Researcher: The surface to cover belongs to a DUF2218 domain-containing protein from Rothia. It joins helices to the edge of a sheet, and its greasy patches are ringed by lysines, arginines and histidines, with a few acids among them. The binder is a nanobody, numbered straight along the chain shown.
Target sequence: MSDSAYPALETLTARSRALVATDRPARYAKQLASHFGHKILAEEIADGHRLTFNRDGNFGGYADILVQPLDGADRLILHVYAEDAEKRERLEQVVGGHLERFGEKDGLVVTFTPGD
Starting nanobody sequence: QVQLVESGGGVVQTGDSLMLSCTVSGHLFEFFPFGWFRQTPRKQREFVAAIGDSPSNTIYGNSVKGRFTVSRDNAKNMVYLRMNSLKPEDTAVYFCAVFPNLTTRYDDEKGADYWGQGTQVTVSS

This is the structural model for those sequences.
Amino acid sequence: MSDSAYPALETLTARSRALVATDRPARYAKQLASHFGHKILAEEIADGHRLTFNRDGNFGGYADILVQPLDGADRLILHVYAEDAEKRERLEQVVGGHLERFGEKDGLVVTFTPGD
Amino acid sequence: QVQLVESGGGVVQTGDSLMLSCTVSGHLFEFFPFGWFRQTPRKQREFVAAIGDSPSNTIYGNSVKGRFTVSRDNAKNMVYLRMNSLKPEDTAVYFCAVFPNLTTRYDDEKGADYWGQGTQVTVSS
Repeated sequence: MSDSAYPALETLTARSRALVATDRPARYAKQLASHFGHKILAEEIADGHRLTFNRDGNFGGYADILVQPLDGADRLILHVYAEDAEKRERLEQVVGGHLERFGEKDGLVVTFTPGD
Repeated sequence: QVQLVESGGGVVQTGDSLMLSCTVSGHLFEFFPFGWFRQTPRKQREFVAAIGDSPSNTIYGNSVKGRFTVSRDNAKNMVYLRMNSLKPEDTAVYFCAVFPNLTTRYDDEKGADYWGQGTQVTVSS
């Protein structure tokens, strides 16, 4: 979160979360953040990266790529934040779809659950 | 909801060129793959060309390689199909489609999320 040009996270009420089953959470998190970082703003945050999806003032939302311990193992967790349900769903398709492509050999499946 | 609208179809002569356009509504256009398919009354829908989220990530059906070029303009939310050296067998209704993600099967119509209504191309001998 670099400045006031983008909506504050707390104002974005259309949200979802995915807990991605993988034994390589750090590897996929790095791959996903690096891929999008060539196209959009990717900023380090606690436990991962925040992606800001914006094109010429057309704000599409945020996606957080996190690696956090859960039940004794690191887990890959994705959060999506958007202004409305349509934008949230589109962003889920983009982020989830890219990760599924990267993890195709491992059979990765990304399923978002709406809400906090 | 995503809407796709094809345009640019018409009647042309064998050997002519034609460019089809697909206008796409919705956000995050630049992150989705798109494809072109075509259909005649007696055949199943045939894959023509597809383009990923990168301008260089393109694939073509065997019958159109070297003659057709798919491209995109992310600023205008447009996908294009440039058709050169047209033949009577290229006569069909052409559809554009959007896929939900960057899967490896852009050549499979069953993977598409949304379709346009189609535009007719007729190539006279």
How does the starting design sit on that surface?

Modeller: Mostly through CDR1. The binder's L28, F31 and F32 cover a patch that includes the target's F36, F53, L91 and V94, while E30 forms a salt bridge with the target's R55. In CDR2, D53 pairs with K39 and hydrogen-bonds to H98. In CDR3, L102 lies against H98 and R101. Every structure here, and every effect on binding, is calculated from a modelled interface and not measured in an experiment, so whether any of these designs really binds is unknown.

Researcher: Start with F31L/F32M in CDR1. F31 nestles among the target's F36, K39, F53 and V94, and F32 lies on R90, Q93 and V94. Can aliphatic side chains do the same work?

Modeller: This variant is predicted to diminish binding, so the starting design remains the incumbent. The model finds no dependable placement for it, so its new contacts can't be read. A likely reason is the loss of two flat aromatic rings from a greasy patch, though the pair can't be separated.

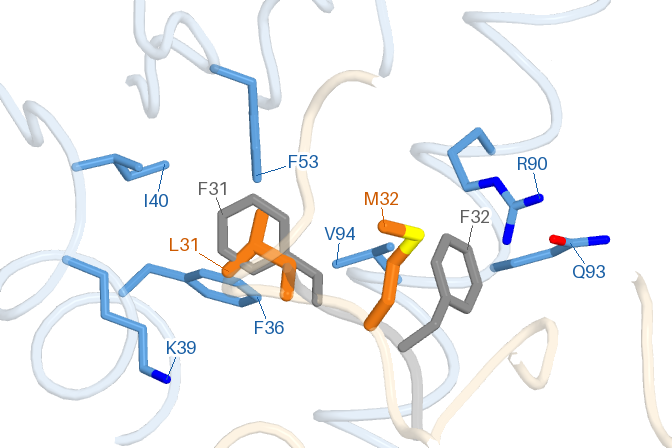
F31L/F32M beside the target's F36, F53, R90, Q93 and V94, with old side chains in gray, new ones in orange and target residues in blue. Each close-up shows one of several predicted models, with close polar atoms joined by dashes; only those that persist from model to model count as bonds in the text.

Researcher: Now L28Y/F31M, again on the incumbent. L28 touches the target's F53, R90, L91 and V94, and F31 keeps the contacts you just heard. One ring arrives as another leaves.

Modeller: Predicted affinity falls, and the incumbent stays. Once more the modelled complex is too uncertain to give contacts. The new tyrosine may not make up for the ring lost at 31, but neither mutation is tested alone.

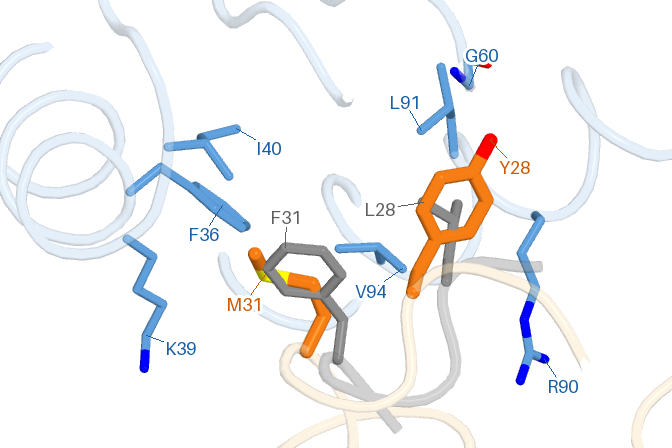
L28Y/F31M near the target's F36, K39, R90, L91 and V94.

Researcher: What about L28Q/F31L? It puts a polar side chain at 28, where leucine meets F53, R90, L91 and V94 of the target, and an aliphatic one at 31.

Modeller: It is predicted to diminish binding and isn't kept. No trustworthy pose emerges. Glutamine is polar and probably suits the greasy neighbours of position 28 poorly, while F31L again removes a ring. The shares of the two can't be told apart.

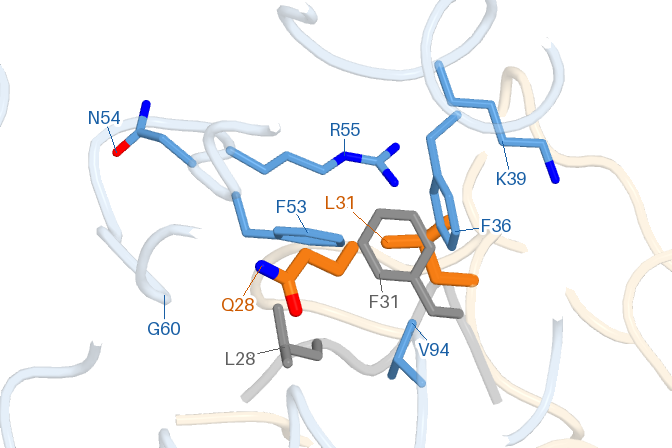
L28Q/F31L near the target's F36, F53, R55 and V94.

Researcher: Move to CDR3 with P100L/L102P. P100 only grazes the target's Q93, whereas L102 lies on H98 and R101. The variant in effect swaps the two residue types.

Modeller: Predicted affinity drops, so the incumbent is unchanged. The model can't place this loop reliably. Proline is smaller than leucine and stiffens the backbone, which may cost the contact at 102, but P100L could contribute too.

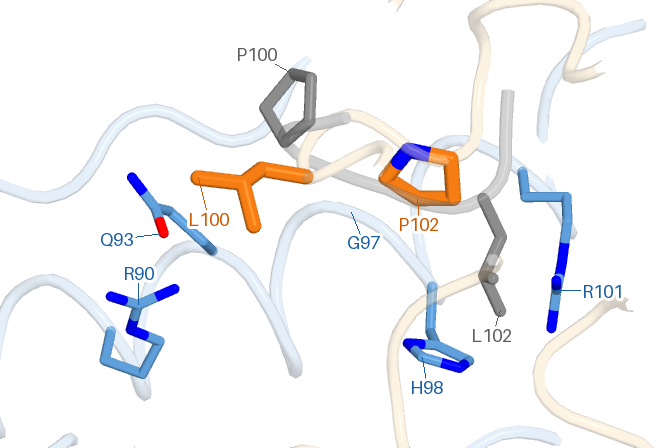
P100L/L102P near the target's Q93, H98 and R101.

Researcher: Next is L28F/T103V. L28 still covers F53, R90, L91 and V94, and T103 in CDR3 has no lasting contact with the target. This time F31 is left alone.

Modeller: This variant is predicted to boost binding, and it becomes the incumbent. F28 keeps all of leucine's contacts and adds the target's G60, while V103 now rests on E100 and R101. Elsewhere, the binder's D113 gains a salt bridge with R90. Larger, nonpolar side chains probably cover more surface here, though the credit can't be divided.

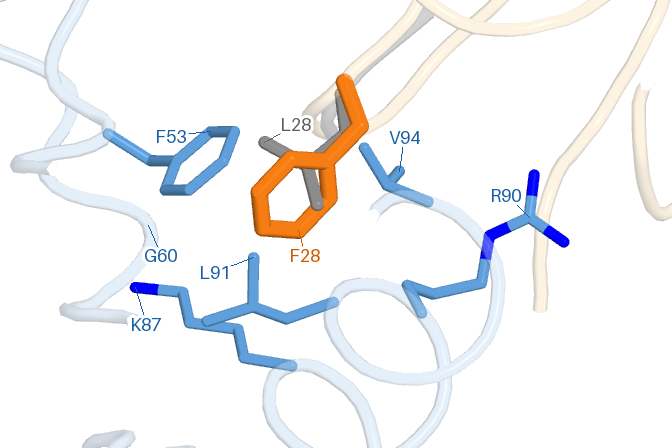
L28F near the target's F53, G60, R90, L91 and V94.

Researcher: On that new incumbent, consider D53E/A112Y. D53 in CDR2 forms salt bridges with the target's K39 and R101 and hydrogen-bonds to H98. A112 in CDR3 touches nothing steadily. Does an acid one carbon longer still fit?

Modeller: Predicted affinity rises, and both mutations carry forward. E53 keeps the two salt bridges and the hydrogen bond to H98, adds one to H35, and also lies against K39 and H98. Y112 itself makes no steady contact, although nearby Y114 now rests on R90. F31 gives up a contact with H98. The longer acid plausibly reaches more of this basic pocket, but A112Y may share the credit.

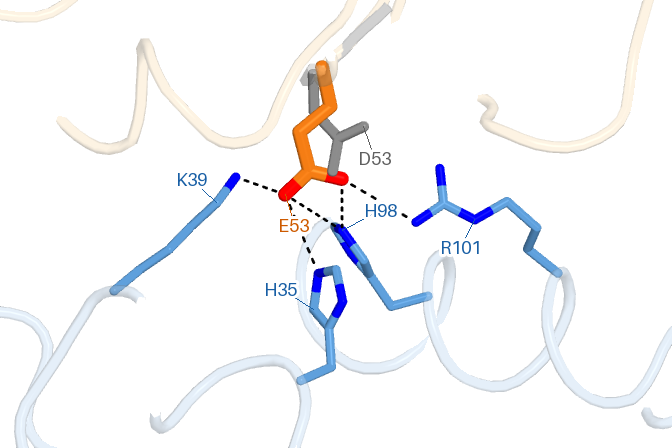
D53E near the target's H35, K39, H98 and R101.

Researcher: Try P55G/P100V. P55 in CDR2 has no steady contact, and P100 just brushes the target's R90 and Q93. Can two prolines be relaxed?

Modeller: The pair is predicted to diminish binding, and the incumbent holds. G55 still touches nothing, and V100 only grazes Q93. Three contacts disappear elsewhere: the H27 hydrogen bond to the backbone of F59, the E53 hydrogen bond to H35, and the D113 salt bridge with R90. Glycine may loosen CDR2, but the contacts don't prove it.

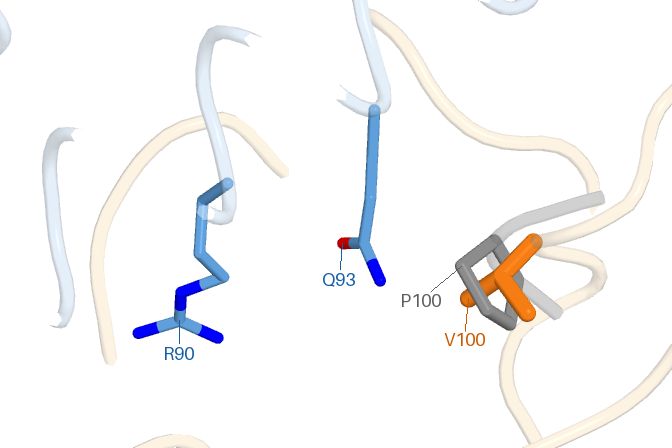
P100V, from the variant P55G/P100V, near the target's R90 and Q93.

Researcher: Then S54D/P55G/P100V, which adds an acid beside E53. S54 and P55 make no steady contact, and P100 has the same light touch on R90 and Q93.

Modeller: Predicted affinity stays about level with the incumbent, which is kept. D54 reaches no target residue, and the same three contacts are lost as before. Since S54D is the only difference from the previous variant, it seems to offset that loss. Its negative charge may help near a basic surface, but no contact shows this.

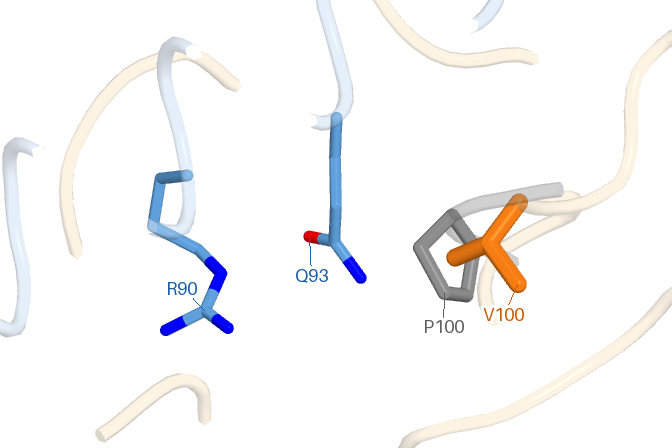
P100V, from the variant S54D/P55G/P100V, near the target's R90 and Q93.

Researcher: And S54D/P100V, with P55 left in place? The old side chains are the same: S54 free of the target, P100 lightly on R90 and Q93.

Modeller: Again there is no clear predicted change, and the incumbent stays. D54 is still without a partner, while V100 now lies properly on Q93. V2 settles on R90, the backbone of L102 hydrogen-bonds to R101, and Y114 trades its packing on R90 for a hydrogen bond to Q93. Against that, E53 loses its salt bridge with R101 and D113 loses its own with R90. Gains and losses may simply balance.

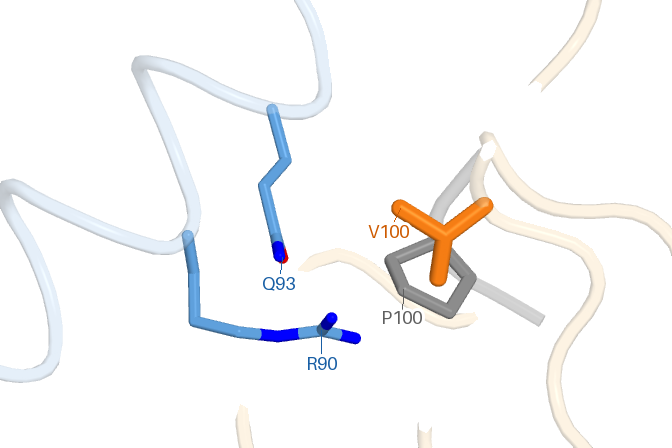
P100V, from the variant S54D/P100V, near the target's R90 and Q93.

Researcher: Now F32D/P100F. F32 lies on the target's R90, Q93 and V94, and P100 grazes R90 and Q93. An acid might like that arginine, and a ring might fill space at 100.

Modeller: Predicted affinity falls sharply, and the incumbent survives. The model gives no pose worth reading for contacts. An acid can't replace the greasy contact with V94, which is a likely part of the cost, but bulky F100 may also be to blame.

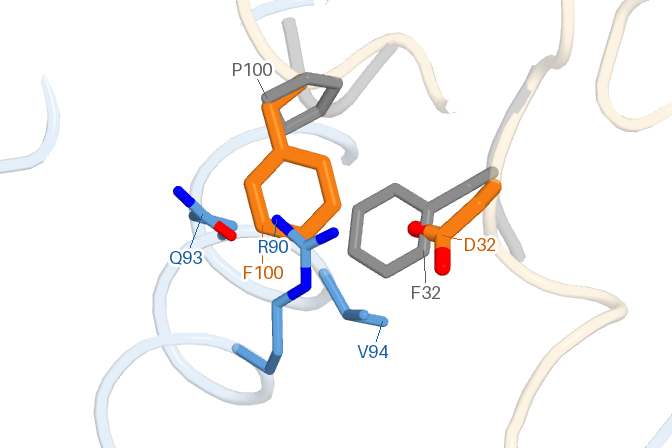
F32D/P100F laid onto the earlier design's pose, near the target's R90, Q93 and V94.

Researcher: H27Y/P100D? H27 sits in CDR1 against the target's N58, G60 and K87, and its side chain hydrogen-bonds to the backbone of F59. P100 is the same light contact as before.

Modeller: This variant is predicted to diminish binding greatly, so neither mutation is kept. Its placement is too uncertain to describe. Tyrosine is larger than histidine and may crowd that site, but P100D changes the charge at the same time, so the cause stays open.

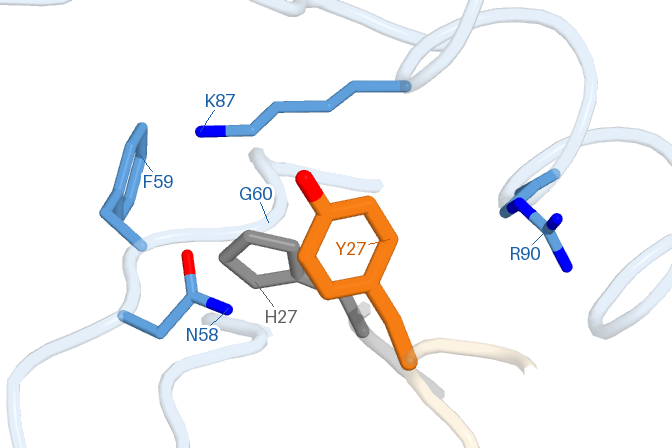
H27Y near the target's N58, F59, G60 and K87.

Researcher: Consider F34V/P100V/D113A. F34 in CDR1 has no steady contact, P100 brushes R90 and Q93, and D113 holds a salt bridge with the target's R90. How much is that bridge worth?

Modeller: Little, by this prediction: affinity is about the same, and the incumbent stays. V34, V100 and A113 all lack steady contacts, while V2 moves onto R90. That new contact may partly repay the lost charge pair.

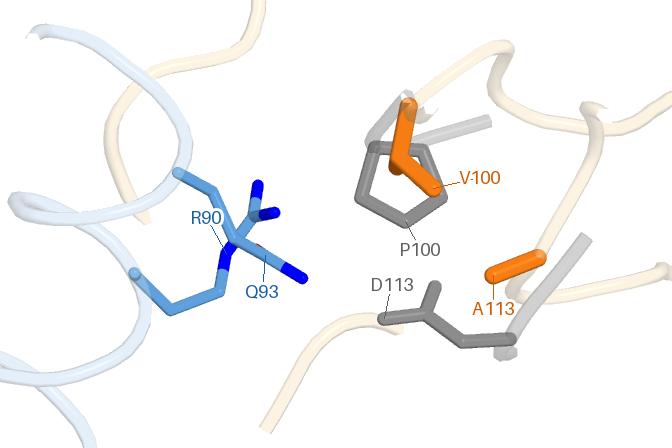
P100V and D113A, from the variant F34V/P100V/D113A, near the target's R90 and Q93.

Researcher: Keep F34, then, and make only P100V/D113A. The light touch of P100 and the D113 bridge to R90 are again at stake.

Modeller: Predicted affinity is flat here too, with the incumbent retained. V100 and A113 hold nothing steadily. V2 again rests on R90, and Y114 exchanges its packing there for a hydrogen bond to Q93, while H27 loses its bond to the backbone of F59. Restoring F34 makes no visible difference, and the D113 bridge again looks dispensable.

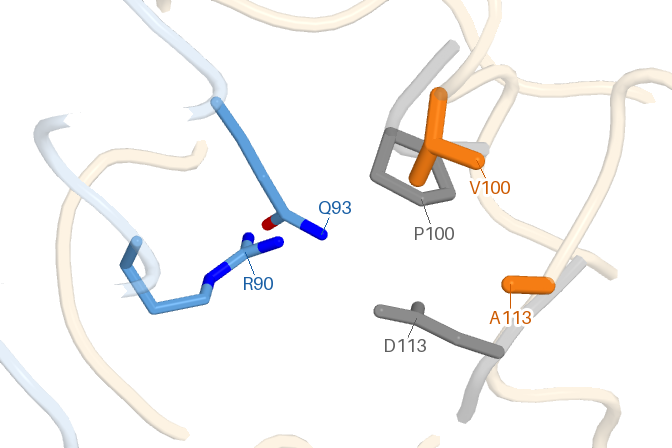
P100V/D113A near the target's R90 and Q93.

Researcher: What of H27F/Y114D? H27 has its contacts with N58, G60 and K87 and its bond to the backbone of F59. Y114 in CDR3 rests on R90, where an acid could pair.

Modeller: The variant is predicted to diminish binding, and the incumbent remains. D114 does form a salt bridge with R90, and the backbone of A75 gains a hydrogen bond to R55. But F27 keeps only N58 and G60, and E30 no longer lies against R55. Phenylalanine can't hydrogen-bond through its side chain as histidine can, which may be part of the loss.

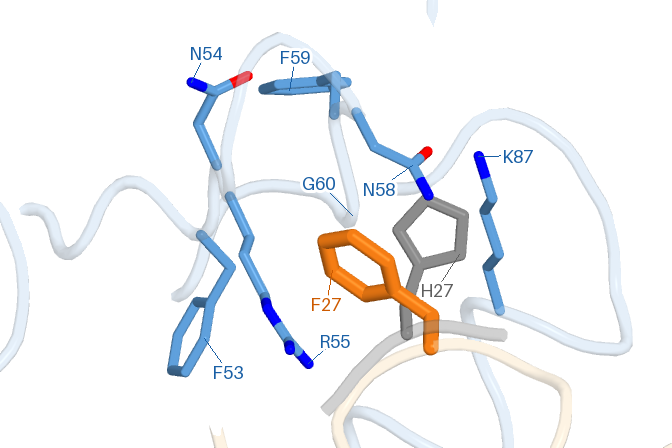
H27F near the target's N58, F59, G60 and K87.

Researcher: F31L/E53D/V98F combines three sites. F31 covers F36, K39, F53 and V94. E53 has its salt bridges with K39 and R101 and its bonds to H35 and H98. V98 in CDR3 merely grazes R90.

Modeller: Predicted affinity falls steeply, and nothing is carried forward. No reliable pose is available. The variant loses a ring at 31 and shortens the acid at 53, both plausible costs, though V98F can't be excluded.

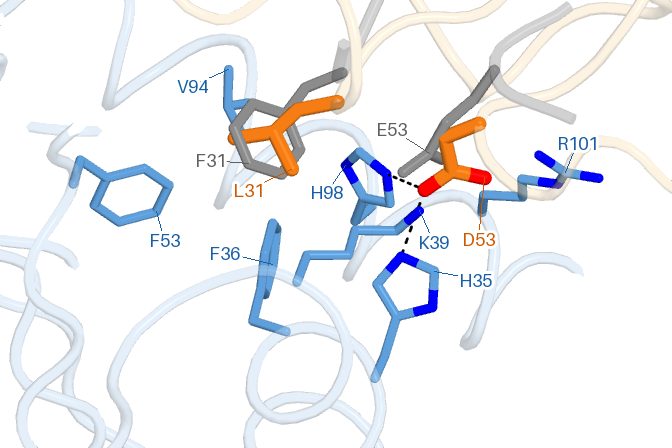
F31L and E53D near the target's F36, K39, F53, H98 and R101.

Researcher: Try F34Y/P100V/Y106L. F34 and Y106, the latter in CDR3, have no steady contact with the target, and P100 has its usual faint one with R90 and Q93.

Modeller: It is predicted to boost binding and becomes the incumbent, with all three mutations. V100 now lies on Q93, V2 on R90, and Y114 hydrogen-bonds to Q93 instead of resting on R90. H27 loses its bond to the backbone of F59, and D113 its bridge to R90. Y34 and L106 still touch nothing. Similar contact changes came with flat results earlier, so they don't explain the gain.

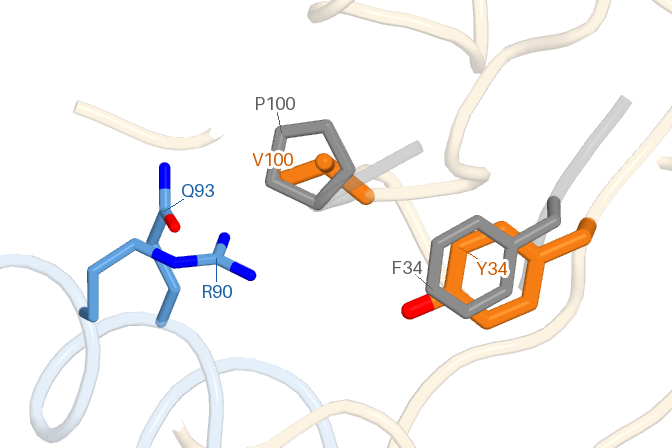
F34Y and P100V, from the variant F34Y/P100V/Y106L, near the target's R90 and Q93.

Researcher: On this incumbent, S54D/F99H. S54 in CDR2 and F99 in CDR3 both lack steady target contacts. Can mutations off the interface matter?

Modeller: Predicted affinity rises, and this variant takes over as the incumbent. Yet D54 and H99 touch nothing steadily, and no other contact changes. The model therefore offers no visible reason, and the two mutations can't be separated.

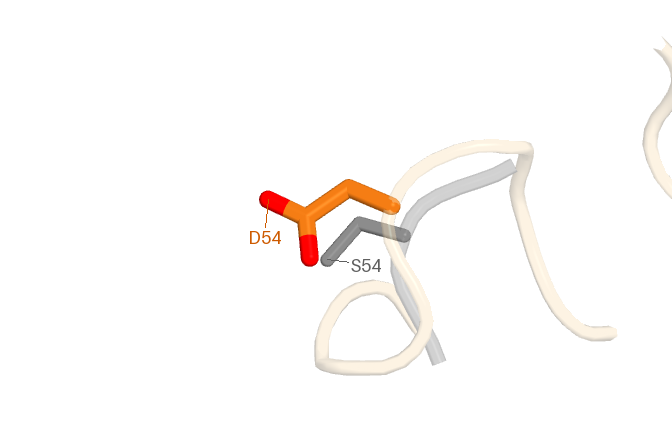
S54D, with no target residue close enough to be drawn.

Researcher: And H27E/L102N? H27 lies against the target's N58, G60 and K87, and L102 against G97, H98 and R101. Glutamate could pair with that lysine.

Modeller: It does form the salt bridge with K87, yet the variant is predicted to diminish binding severely, and the incumbent stands. E27 keeps N58 but loses G60, and N102 only skims G97 and R101. Contacts also vanish between E30 and R55, F32 and R90, and V103 and E100. Polar asparagine is probably a poor stand-in for leucine, but H27E may be as costly.

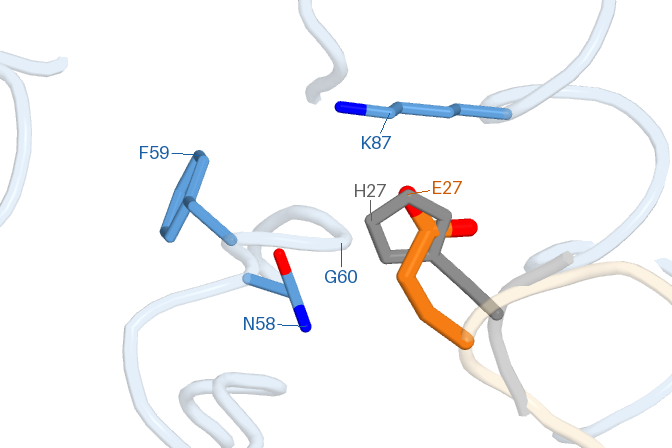
H27E near the target's N58, F59, G60 and K87.

Researcher: Which design is best overall, then?

Modeller: The incumbent that carries S54D/F99H. It combines L28F, T103V, D53E, A112Y, F34Y, P100V, Y106L, S54D and F99H, and its predicted affinity is far above that of the starting design.
Best design sequence: QVQLVESGGGVVQTGDSLMLSCTVSGHFFEFFPYGWFRQTPRKQREFVAAIGEDPSNTIYGNSVKGRFTVSRDNAKNMVYLRMNSLKPEDTAVYFCAVHVNLVTRLDDEKGYDYWGQGTQVTVSS

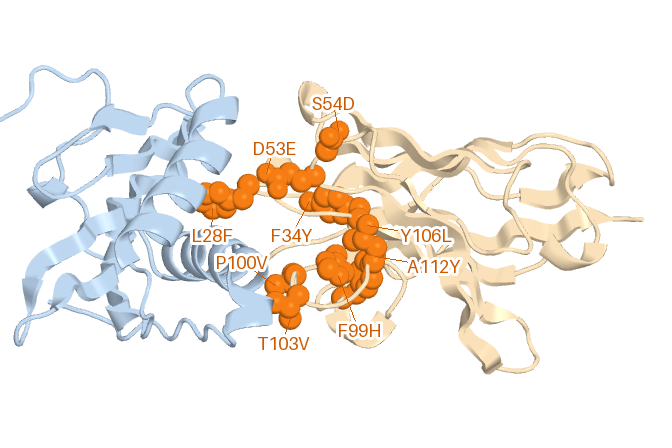
The whole complex, with the target in pale blue, the nanobody in pale orange and the side chains that differ from the start as orange spheres.

Researcher: What does this target seem to want from a binder?

Modeller: The predictions favor a greasy, aromatic CDR1. Phenylalanine at 28, 31 and 32 covers the patch around the target's F36, F53, L91 and V94. Every variant that replaces F31 or F32 loses, though always alongside another mutation. Position 28 favors phenylalanine over leucine, with T103V sharing that credit. Tyrosine and glutamine there were tried only with F31 altered, so they remain unsettled.

In CDR2, position 53 wants an acid, preferably glutamate, facing K39, R101, H35 and H98. The evidence agrees in both directions, but never in isolation. E30 offers R55 a matching charge, although it was never varied.

In CDR3, keep a nonpolar side chain at 102, since proline and asparagine both appear in losing variants, and valine at 103 looks favorable. Position 100 tolerates valine in some combinations, while leucine, phenylalanine and aspartate there occur only in losing ones. H27 is best left alone: tyrosine, phenylalanine and glutamate all accompany losses.

Above all, avoid trading a well-covered greasy contact for a single new charge pair. Salt bridges gained at 27 and 114 come with weaker predicted binding, and the one from D113 to R90 can go at no clear cost. The gains involving positions 34, 54, 99 and 106 are worth keeping together, because the contacts don't reveal which of them matter.